# Nanobody mutations against an Aphanizomenon winged helix-turn-helix protein

The target is the winged helix-turn-helix domain-containing protein of Aphanizomenon flos-aquae WA102, possibly just one domain of it.

Target sequence: MSNSNPTQAQVILDHLLSGKPLTALDALNEYGCFRLAARVHELRRAGHDIQEVMVSSKAGKRHAQYFIRTFQLEAA

Starting nanobody (VHH), numbered sequentially along the chain: QVQLVESGGGLVQAGGSLRLSCAASRRTFNVPAVAWFRQAPGKEREFVAKIIASDGSTTYGDSVKGRFTISRDNAEYLVYLQMDSLKPEDTAVYYCAASNGVRGLLRPEDYQYWGQGTQVTVSS

The predicted pose of the binder on its target:
């Protein structure tokens, strides 16, 4: 019986490949991920084109928002 | 099961043009990179062209540079290969391929998703 579960890195990759952005707070709240930047570093080393922009909170504090740009392909 | 579907292949005279299309087979999925490869009988798959979603950059194999154009539609639901000034040496099965990553991307092993291929035959 398989007991394979996706790693945190794989869960984060799947999120980003779906076209949705991700911040550290989102990763904590949605996936229990406390170290998003470390997971992103691992994924970049594996060849994934994870991009980032700095965004501002309401209080003016800046933090990274990660994303992957993709082509969306649909059945004809 | 095949994840991509090519269309637009056929028979054309030398000097002619064809446009190939790459679509998802059954359901929508997202990829950062799409490419075209081709394979003539008895030969290995040859890189033709790739396009990267992040910056729209394109890369072409030397044998097709200036004659072929890879592009996406306005809604980004299809990827095209426009083939102009076709030569008999372009005769091959053309494959659409896609990758979850952007590393390398010049070899077939860099791609995780493939179509079944579409035949292009260029007569002299």
């Amino acid at each position: 019986m398989s007991n394979s579960n996706p790693t945190q890195a794989q869960v984060i990759l799947d999120h980003l490949l779906s076209g949705k952005p991700l911040t550290a707070l989102d990763a904590l709240n949605e996936y229990g991920c406390f170290r998003l930047a470390a997971r992103v570093h691992e994924l970049r080393r594996a060849g994934h084109d994870i991009q980032e922009v700095m965004v501002s909170s309401k209080a003016g504090k800046r933090h990274a928002q990660y994303f992957i740009r993709t082509f969306q392909l649909e059945a004809a | 099961q095949v994840q991509l579907v090519e269309s637009g292949g056929g028979l054309v005279q030398a000097g002619g043009s064809l446009r190939l299309s790459c679509a998802a087979s059954r359901r929508t999925f997202n990829v950062p990179a799409v490419a075209w490869f081709r394979q003539a009988p008895g030969k290995e798959r040859e890189f033709v062209a790739k396009i990267i979603a992040s910056d729209g950059s394109t890369t072409y194999g030397d044998s097709v540079k200036g004659r072929f154009t890879i592009s996406r539609d306005n809604a980004e639901y299809l990827v095209y290969l426009q083939m102009d000034s076709l030569k008999p040496e372009d005769t091959a099965v053309y494959y659409c391929a896609a990758s979850n990553g952007v590393r390398g991307l010049l070899r077939p092993e860099d791609y995780q998703y493939w179509g079944q291929g579409t035949q292009v035959t260029v007569s002299s």

Every structure and binding effect described here is computed, not measured.

Mutant 1. V34->L lengthens a CDR1 side chain that rests against target F71. Predicted binding is essentially unchanged, so the starting design remains the reference, the best design so far, on which each mutant is built. Leucine keeps the F71 contact and also reaches target L73, apparently without net benefit.

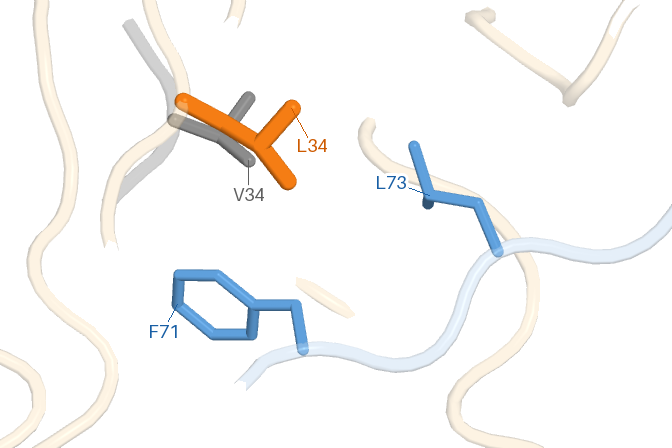
V34->L beside target F71 and L73, with the old side chain in gray, the new one in orange and target residues in blue. These views use one predicted model apiece and draw its polar contacts as dashes; only those that persist from model to model count as bonds in the text.

Mutant 2. F29->L alters a CDR1 residue that meets target L73 through both its side chain and a backbone-to-backbone hydrogen bond. The mutation is predicted to boost binding and enters the reference. Leucine keeps the hydrogen bond but gives up the side-chain contact, while nanobody framework residue V79 now touches target F71. A smaller side chain may let the loop settle more comfortably against the target.

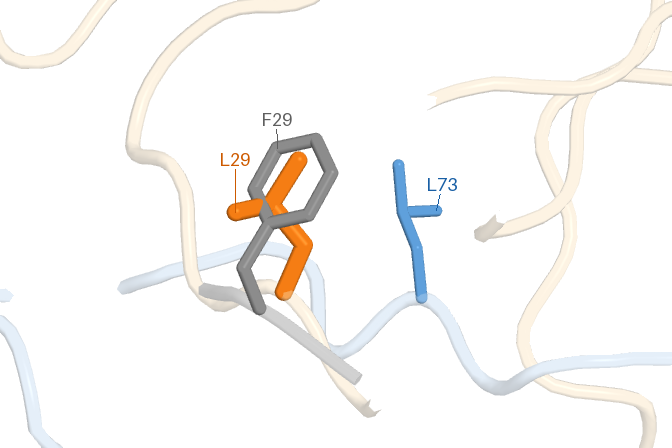
F29->L with target L73.

Mutant 3. R103->L removes a positive charge from CDR3, where the arginine lies against target G47. Predicted binding stays about the same, and the reference keeps R103. Leucine covers G47 too, which suggests that this contact does not need a charge.

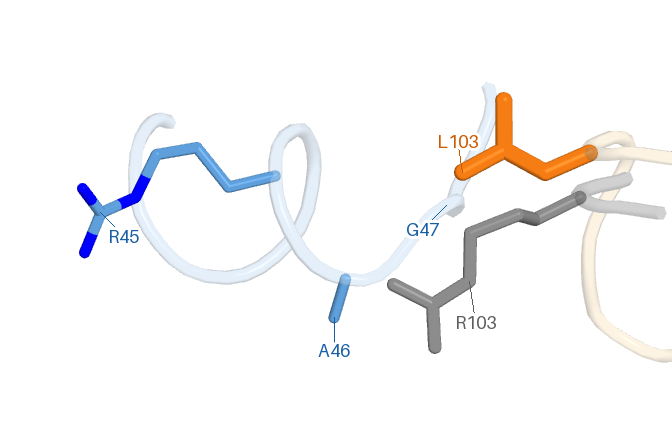
R103->L near target R45, A46 and G47.

Mutant 4. N30->L replaces a polar CDR1 residue that touches target T70. Predicted binding is improved, and this mutant becomes the reference. Leucine spans target S18, T70 and Q72, and nanobody Y77 gains a contact with target L73, although nanobody V79 loses its contact with F71. The gain probably comes from covering more surface, since even polar residues like these have carbon atoms for a leucine to lie against.

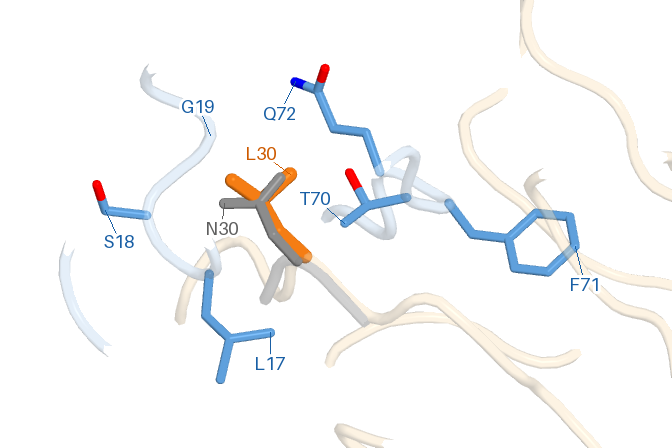
N30->L among target S18, T70, Q72 and their neighbors.

Mutant 5. V34->L is tried again, now alongside L29 and L30, with the CDR1 valine still touching target F71. Once more, predicted binding is unchanged, and valine stays. Leucine adds the same contact with target L73, so in both backgrounds the extra reach seems tolerated but unrewarded.

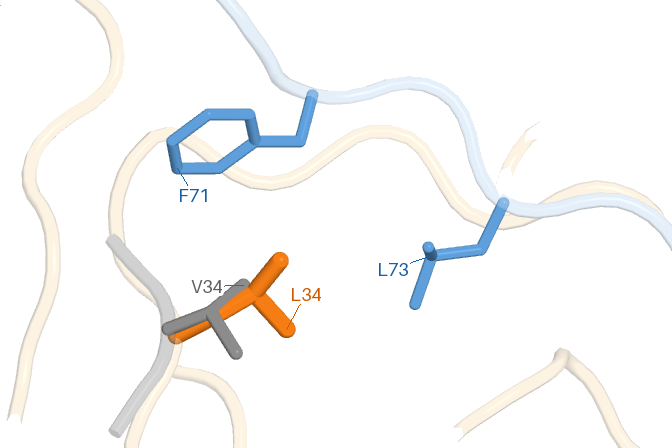
V34->L with target F71 and L73.

Mutant 6. A53->M puts a long, flexible side chain in CDR2, where alanine sits against target T70 and F71. This is predicted to diminish binding sharply and is not kept. Methionine retains both contacts and adds target R69, while nanobody Y77 loses touch with target L73. The site may have too little room to take the extra bulk without shifting the rest of the interface.

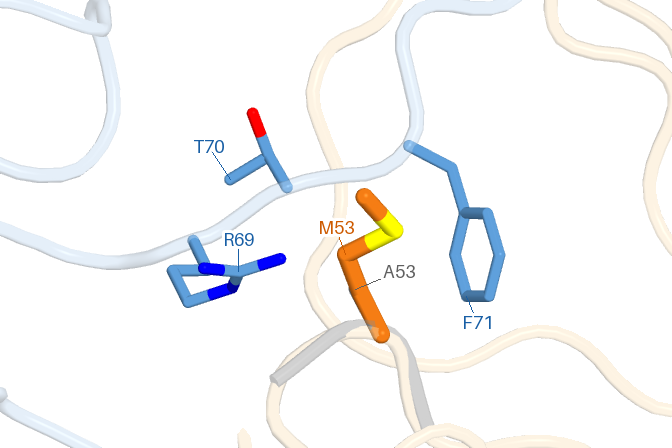
A53->M next to target R69, T70 and F71.

Mutant 7. P32->D changes a CDR1 proline that only grazes target L17 and the stretch from I68 to F71. Predicted binding is greatly reduced, and the reference keeps proline. The mutant cannot be placed on the target with confidence, so its contacts are unknown. Proline may matter by holding the loop in shape, and a charge close to the target surface could add to the cost.

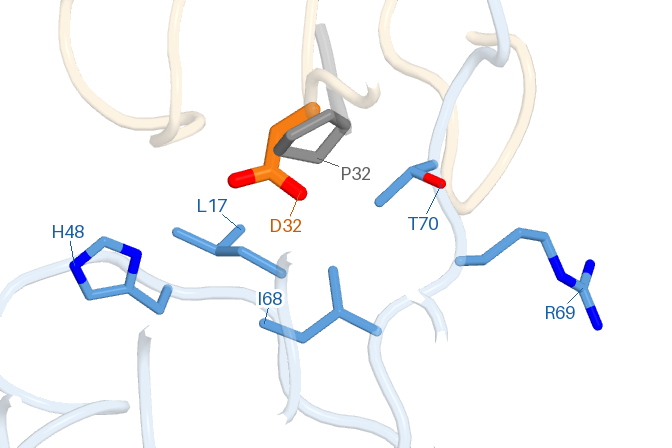
P32->D near target L17, H48, I68, R69 and T70.

Mutant 8. A53->F sets an aromatic ring in place of the CDR2 methyl group that touches target T70 and F71. Predicted binding is reduced, and alanine is retained. Phenylalanine touches only F71, which loses its contacts with nanobody V34 and I51 while gaining one with V79. As with methionine, a larger side chain seems to disturb the fit, here by rearranging the cluster around F71.

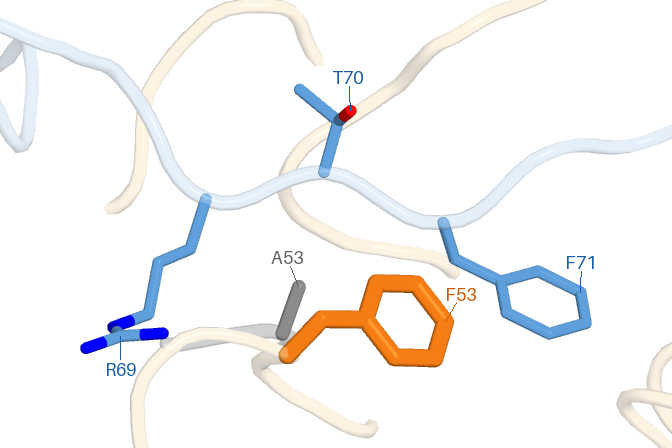
A53->F with target R69, T70 and F71.

Mutant 9. L30->I, V34->Y and N100->D are made together. In CDR1, L30 covers target S18, T70 and Q72, and V34 touches target F71; in CDR3, N100 touches target L17 and has a hydrogen bond involving backbone with target H48. The combination is predicted to diminish binding severely and is dropped. No reliable bound arrangement emerges. Altered branching at 30, crowding at 34 or a negative charge at 100 could each contribute, but their effects cannot be separated.

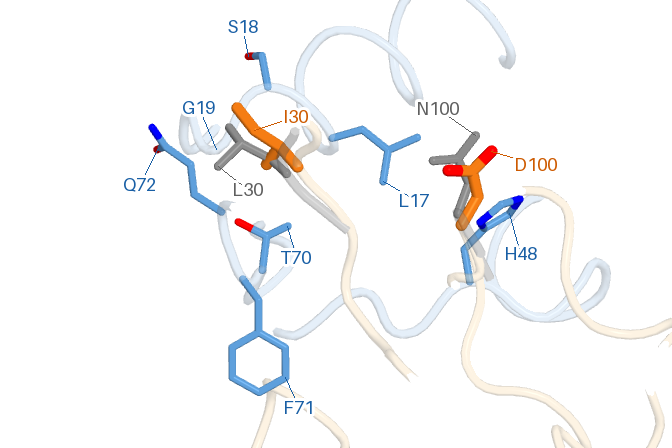
L30->I and N100->D with target residues including L17, S18, H48, T70 and Q72.

Mutant 10. S54->T adds a methyl group to a CDR2 serine that hydrogen-bonds to target D49 and lies against target R69, with which it also has a backbone hydrogen bond. Predicted binding is reduced, so serine stays. Threonine keeps the D49 bond and the R69 contact and reaches target Q51, but the backbone bond to R69 is lost. The branched side chain may disturb the local hydrogen-bond geometry.

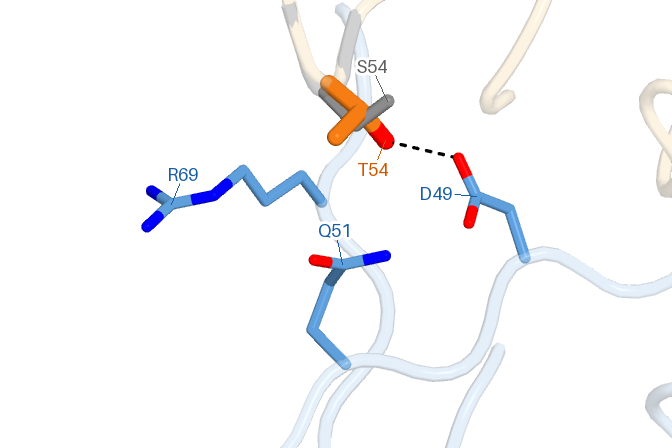
S54->T beside target D49, Q51 and R69.

Mutant 11. R26->K exchanges one positive side chain for another at a CDR1 position that just brushes target A75. There is no appreciable change in predicted binding, and the reference stands. Lysine makes equally little contact, as expected for a conservative swap at the rim of the interface.

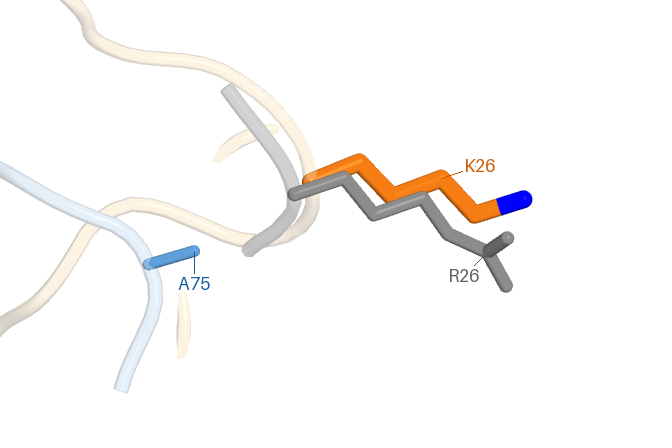
R26->K near target A75.

Mutant 12. L29->W enlarges the CDR1 residue whose backbone hydrogen-bonds to that of target L73. The mutation is predicted to diminish binding strongly and is discarded. The backbone bond survives, but tryptophan adds no contact of its own, and nanobody R103 trades its contact with target G47 for a hydrogen bond to the backbone of target A46. These changes hardly explain so large a loss, though the order of leucine, then phenylalanine, then tryptophan suggests that bulk is unwelcome here.

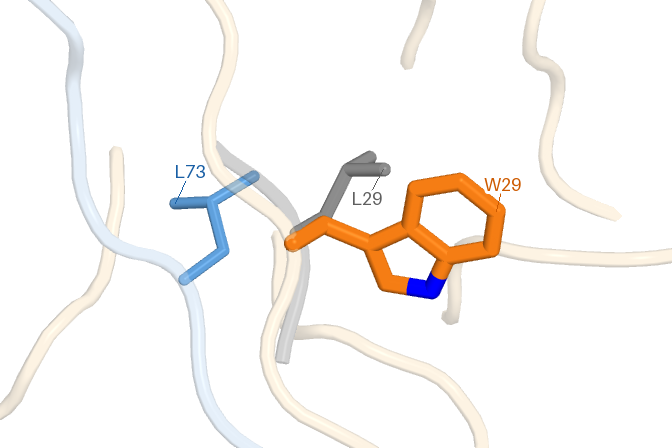
L29->W with target L73.

Mutant 13. V31->P changes a CDR1 residue whose backbone pairs with that of target F71. Predicted binding is much reduced, and the mutation is not carried forward. Modelling yields no trustworthy complex. Proline has no amide hydrogen to donate and restricts the backbone, so it probably disrupts the pairing with the target strand.

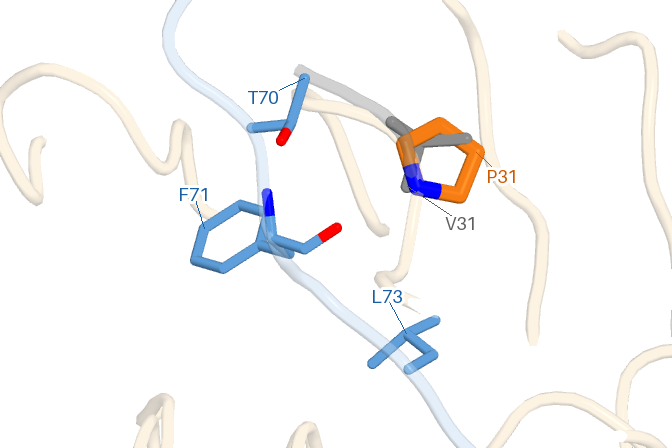
V31->P laid onto the reference pose, with target T70, F71 and L73.

Mutant 14. V31->F places a large ring at the same CDR1 position, where valine's link to the target is its backbone hydrogen bond with F71. This is predicted to diminish binding, though less than proline, and valine remains. The bond persists, phenylalanine reaches target L73, and nanobody V79 touches F71 again. The added contacts do not account for the loss; perhaps the ring strains the loop.

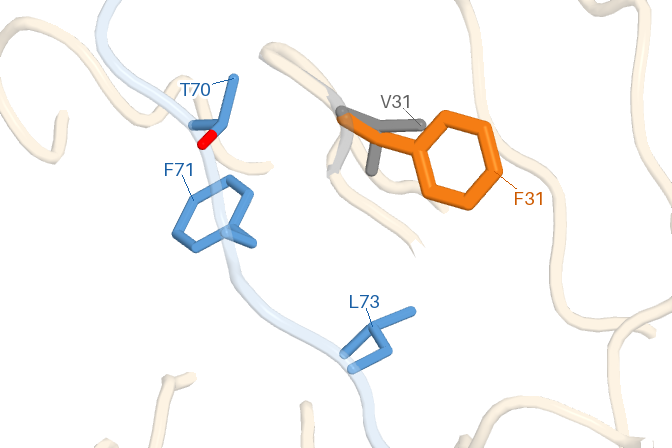
V31->F beside target T70, F71 and L73.

Mutant 15. L30->A trims the CDR1 side chain that spans target S18, T70 and Q72. Predicted binding is greatly reduced, and the reference keeps leucine. Alanine reaches only T70, and nanobody Y77 loses its contact with target L73. This reverses the coverage gained in mutant 4 and supports the idea that position 30 needs enough length to bridge the patch.

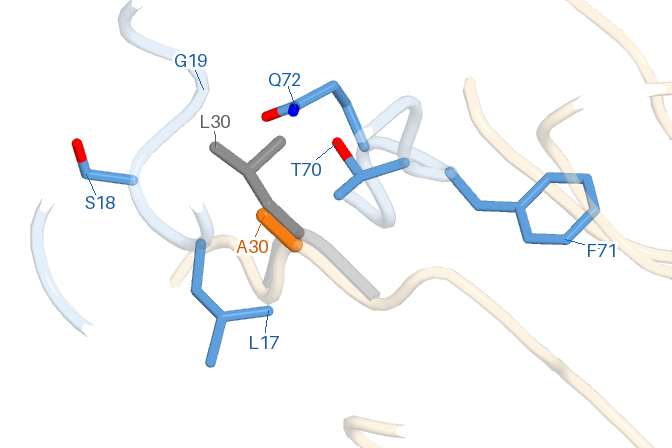
L30->A among target S18, T70, Q72 and their neighbors.

Mutant 16. P32->G swaps the rigid CDR1 proline, in faint contact with target L17 and I68 to F71, for the most flexible residue. It is predicted to diminish binding steeply and is set aside. As with aspartate, no dependable binding mode is found. Since glycine brings neither charge nor bulk, the loss of proline's ring and its restraint on the loop is the likeliest shared cause.

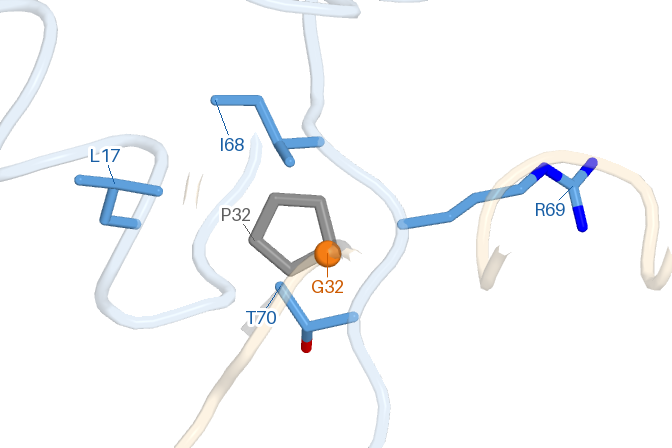
P32->G near target L17, I68, R69 and T70.

Mutant 17. L30->F and P32->I in CDR1 are combined with S54->Y in CDR2. In the reference, L30 covers target S18, T70 and Q72, P32 skims target L17 and I68 to F71, and S54 hydrogen-bonds to target D49 and R69. Predicted binding is heavily reduced, and none of the three is kept. Phenylalanine adds target G19, isoleucine stays marginal, and tyrosine touches D49 but makes neither hydrogen bond. Nanobody V31 and V102 gain contacts, but the V34 contact with target F71 disappears, as do the backbone bonds from nanobody Y77 to target E74 and from nanobody N100 to target H48. The lost hydrogen bonds may outweigh the new contacts, though no single mutation can be blamed.

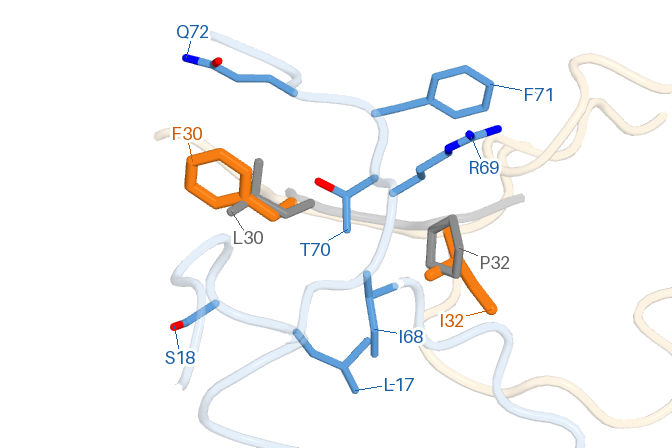
L30->F and P32->I with target L17, S18 and I68 to Q72.

Mutant 18. N100->K, R103->F and Q112->D all fall in CDR3. N100 touches target L17 and has a backbone hydrogen bond with target H48, R103 lies against target G47 and in this reference bonds to the backbone of target R45, and Q112 has no consistent target contact. Together they are predicted to boost binding, and all three enter the reference. Lysine preserves both interactions at 100, phenylalanine gives up the R45 bond but covers target A46 as well as G47, and aspartate makes no lasting contact. A flat ring may suit these small target residues, but the gain can be credited only to the set.

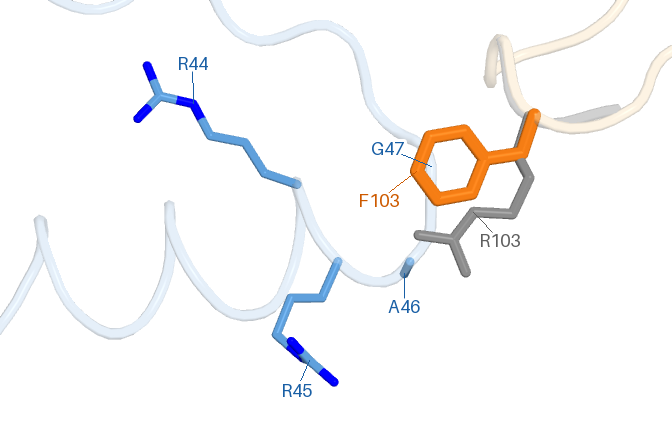
R103->F beside target R44, R45, A46 and G47.

The best design overall is mutant 18, which carries F29->L, N30->L, N100->K, R103->F and Q112->D. Its predicted binding is greatly improved over the start, and its modelled interface is moderately confident.

Final sequence: QVQLVESGGGLVQAGGSLRLSCAASRRTLLVPAVAWFRQAPGKEREFVAKIIASDGSTTYGDSVKGRFTISRDNAEYLVYLQMDSLKPEDTAVYYCAASKGVFGLLRPEDYDYWGQGTQVTVSS

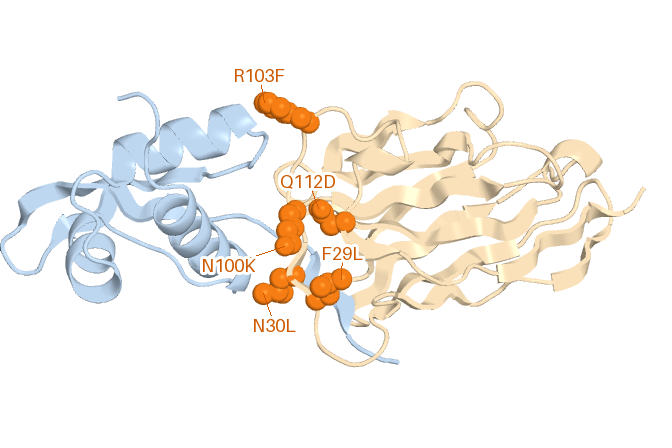
The final complex, with the target in pale blue, the nanobody in pale orange and the side chains that differ from the start as orange spheres.

The predictions favor a binder that pairs with the target strand from F71 to E74, here through the backbones of nanobody A24, L29, V31 and Y77, and surrounds target F71 with V34, I51, A53, R72 and V79. In CDR1 they favor leucine over an aromatic ring at 29, leucine at 30 to bridge target S18, T70 and Q72, valine at 31 and proline at 32. Valine and leucine serve equally at 34. In CDR2 they favor a small alanine at 53 and serine at 54, hydrogen-bonded to target D49. CDR3 covers target L17 and A46 to D49 through positions 100, 102 and 103, with K100, F103 and D112 favored as a group.

The changes to avoid, by these predictions, are extra bulk at 29, 31, 53 or 54, a short side chain at 30, proline at 31 and loss of proline at 32. Added contacts alone are a poor guide on this target, where preserving loop shape and backbone hydrogen bonds appears to matter more.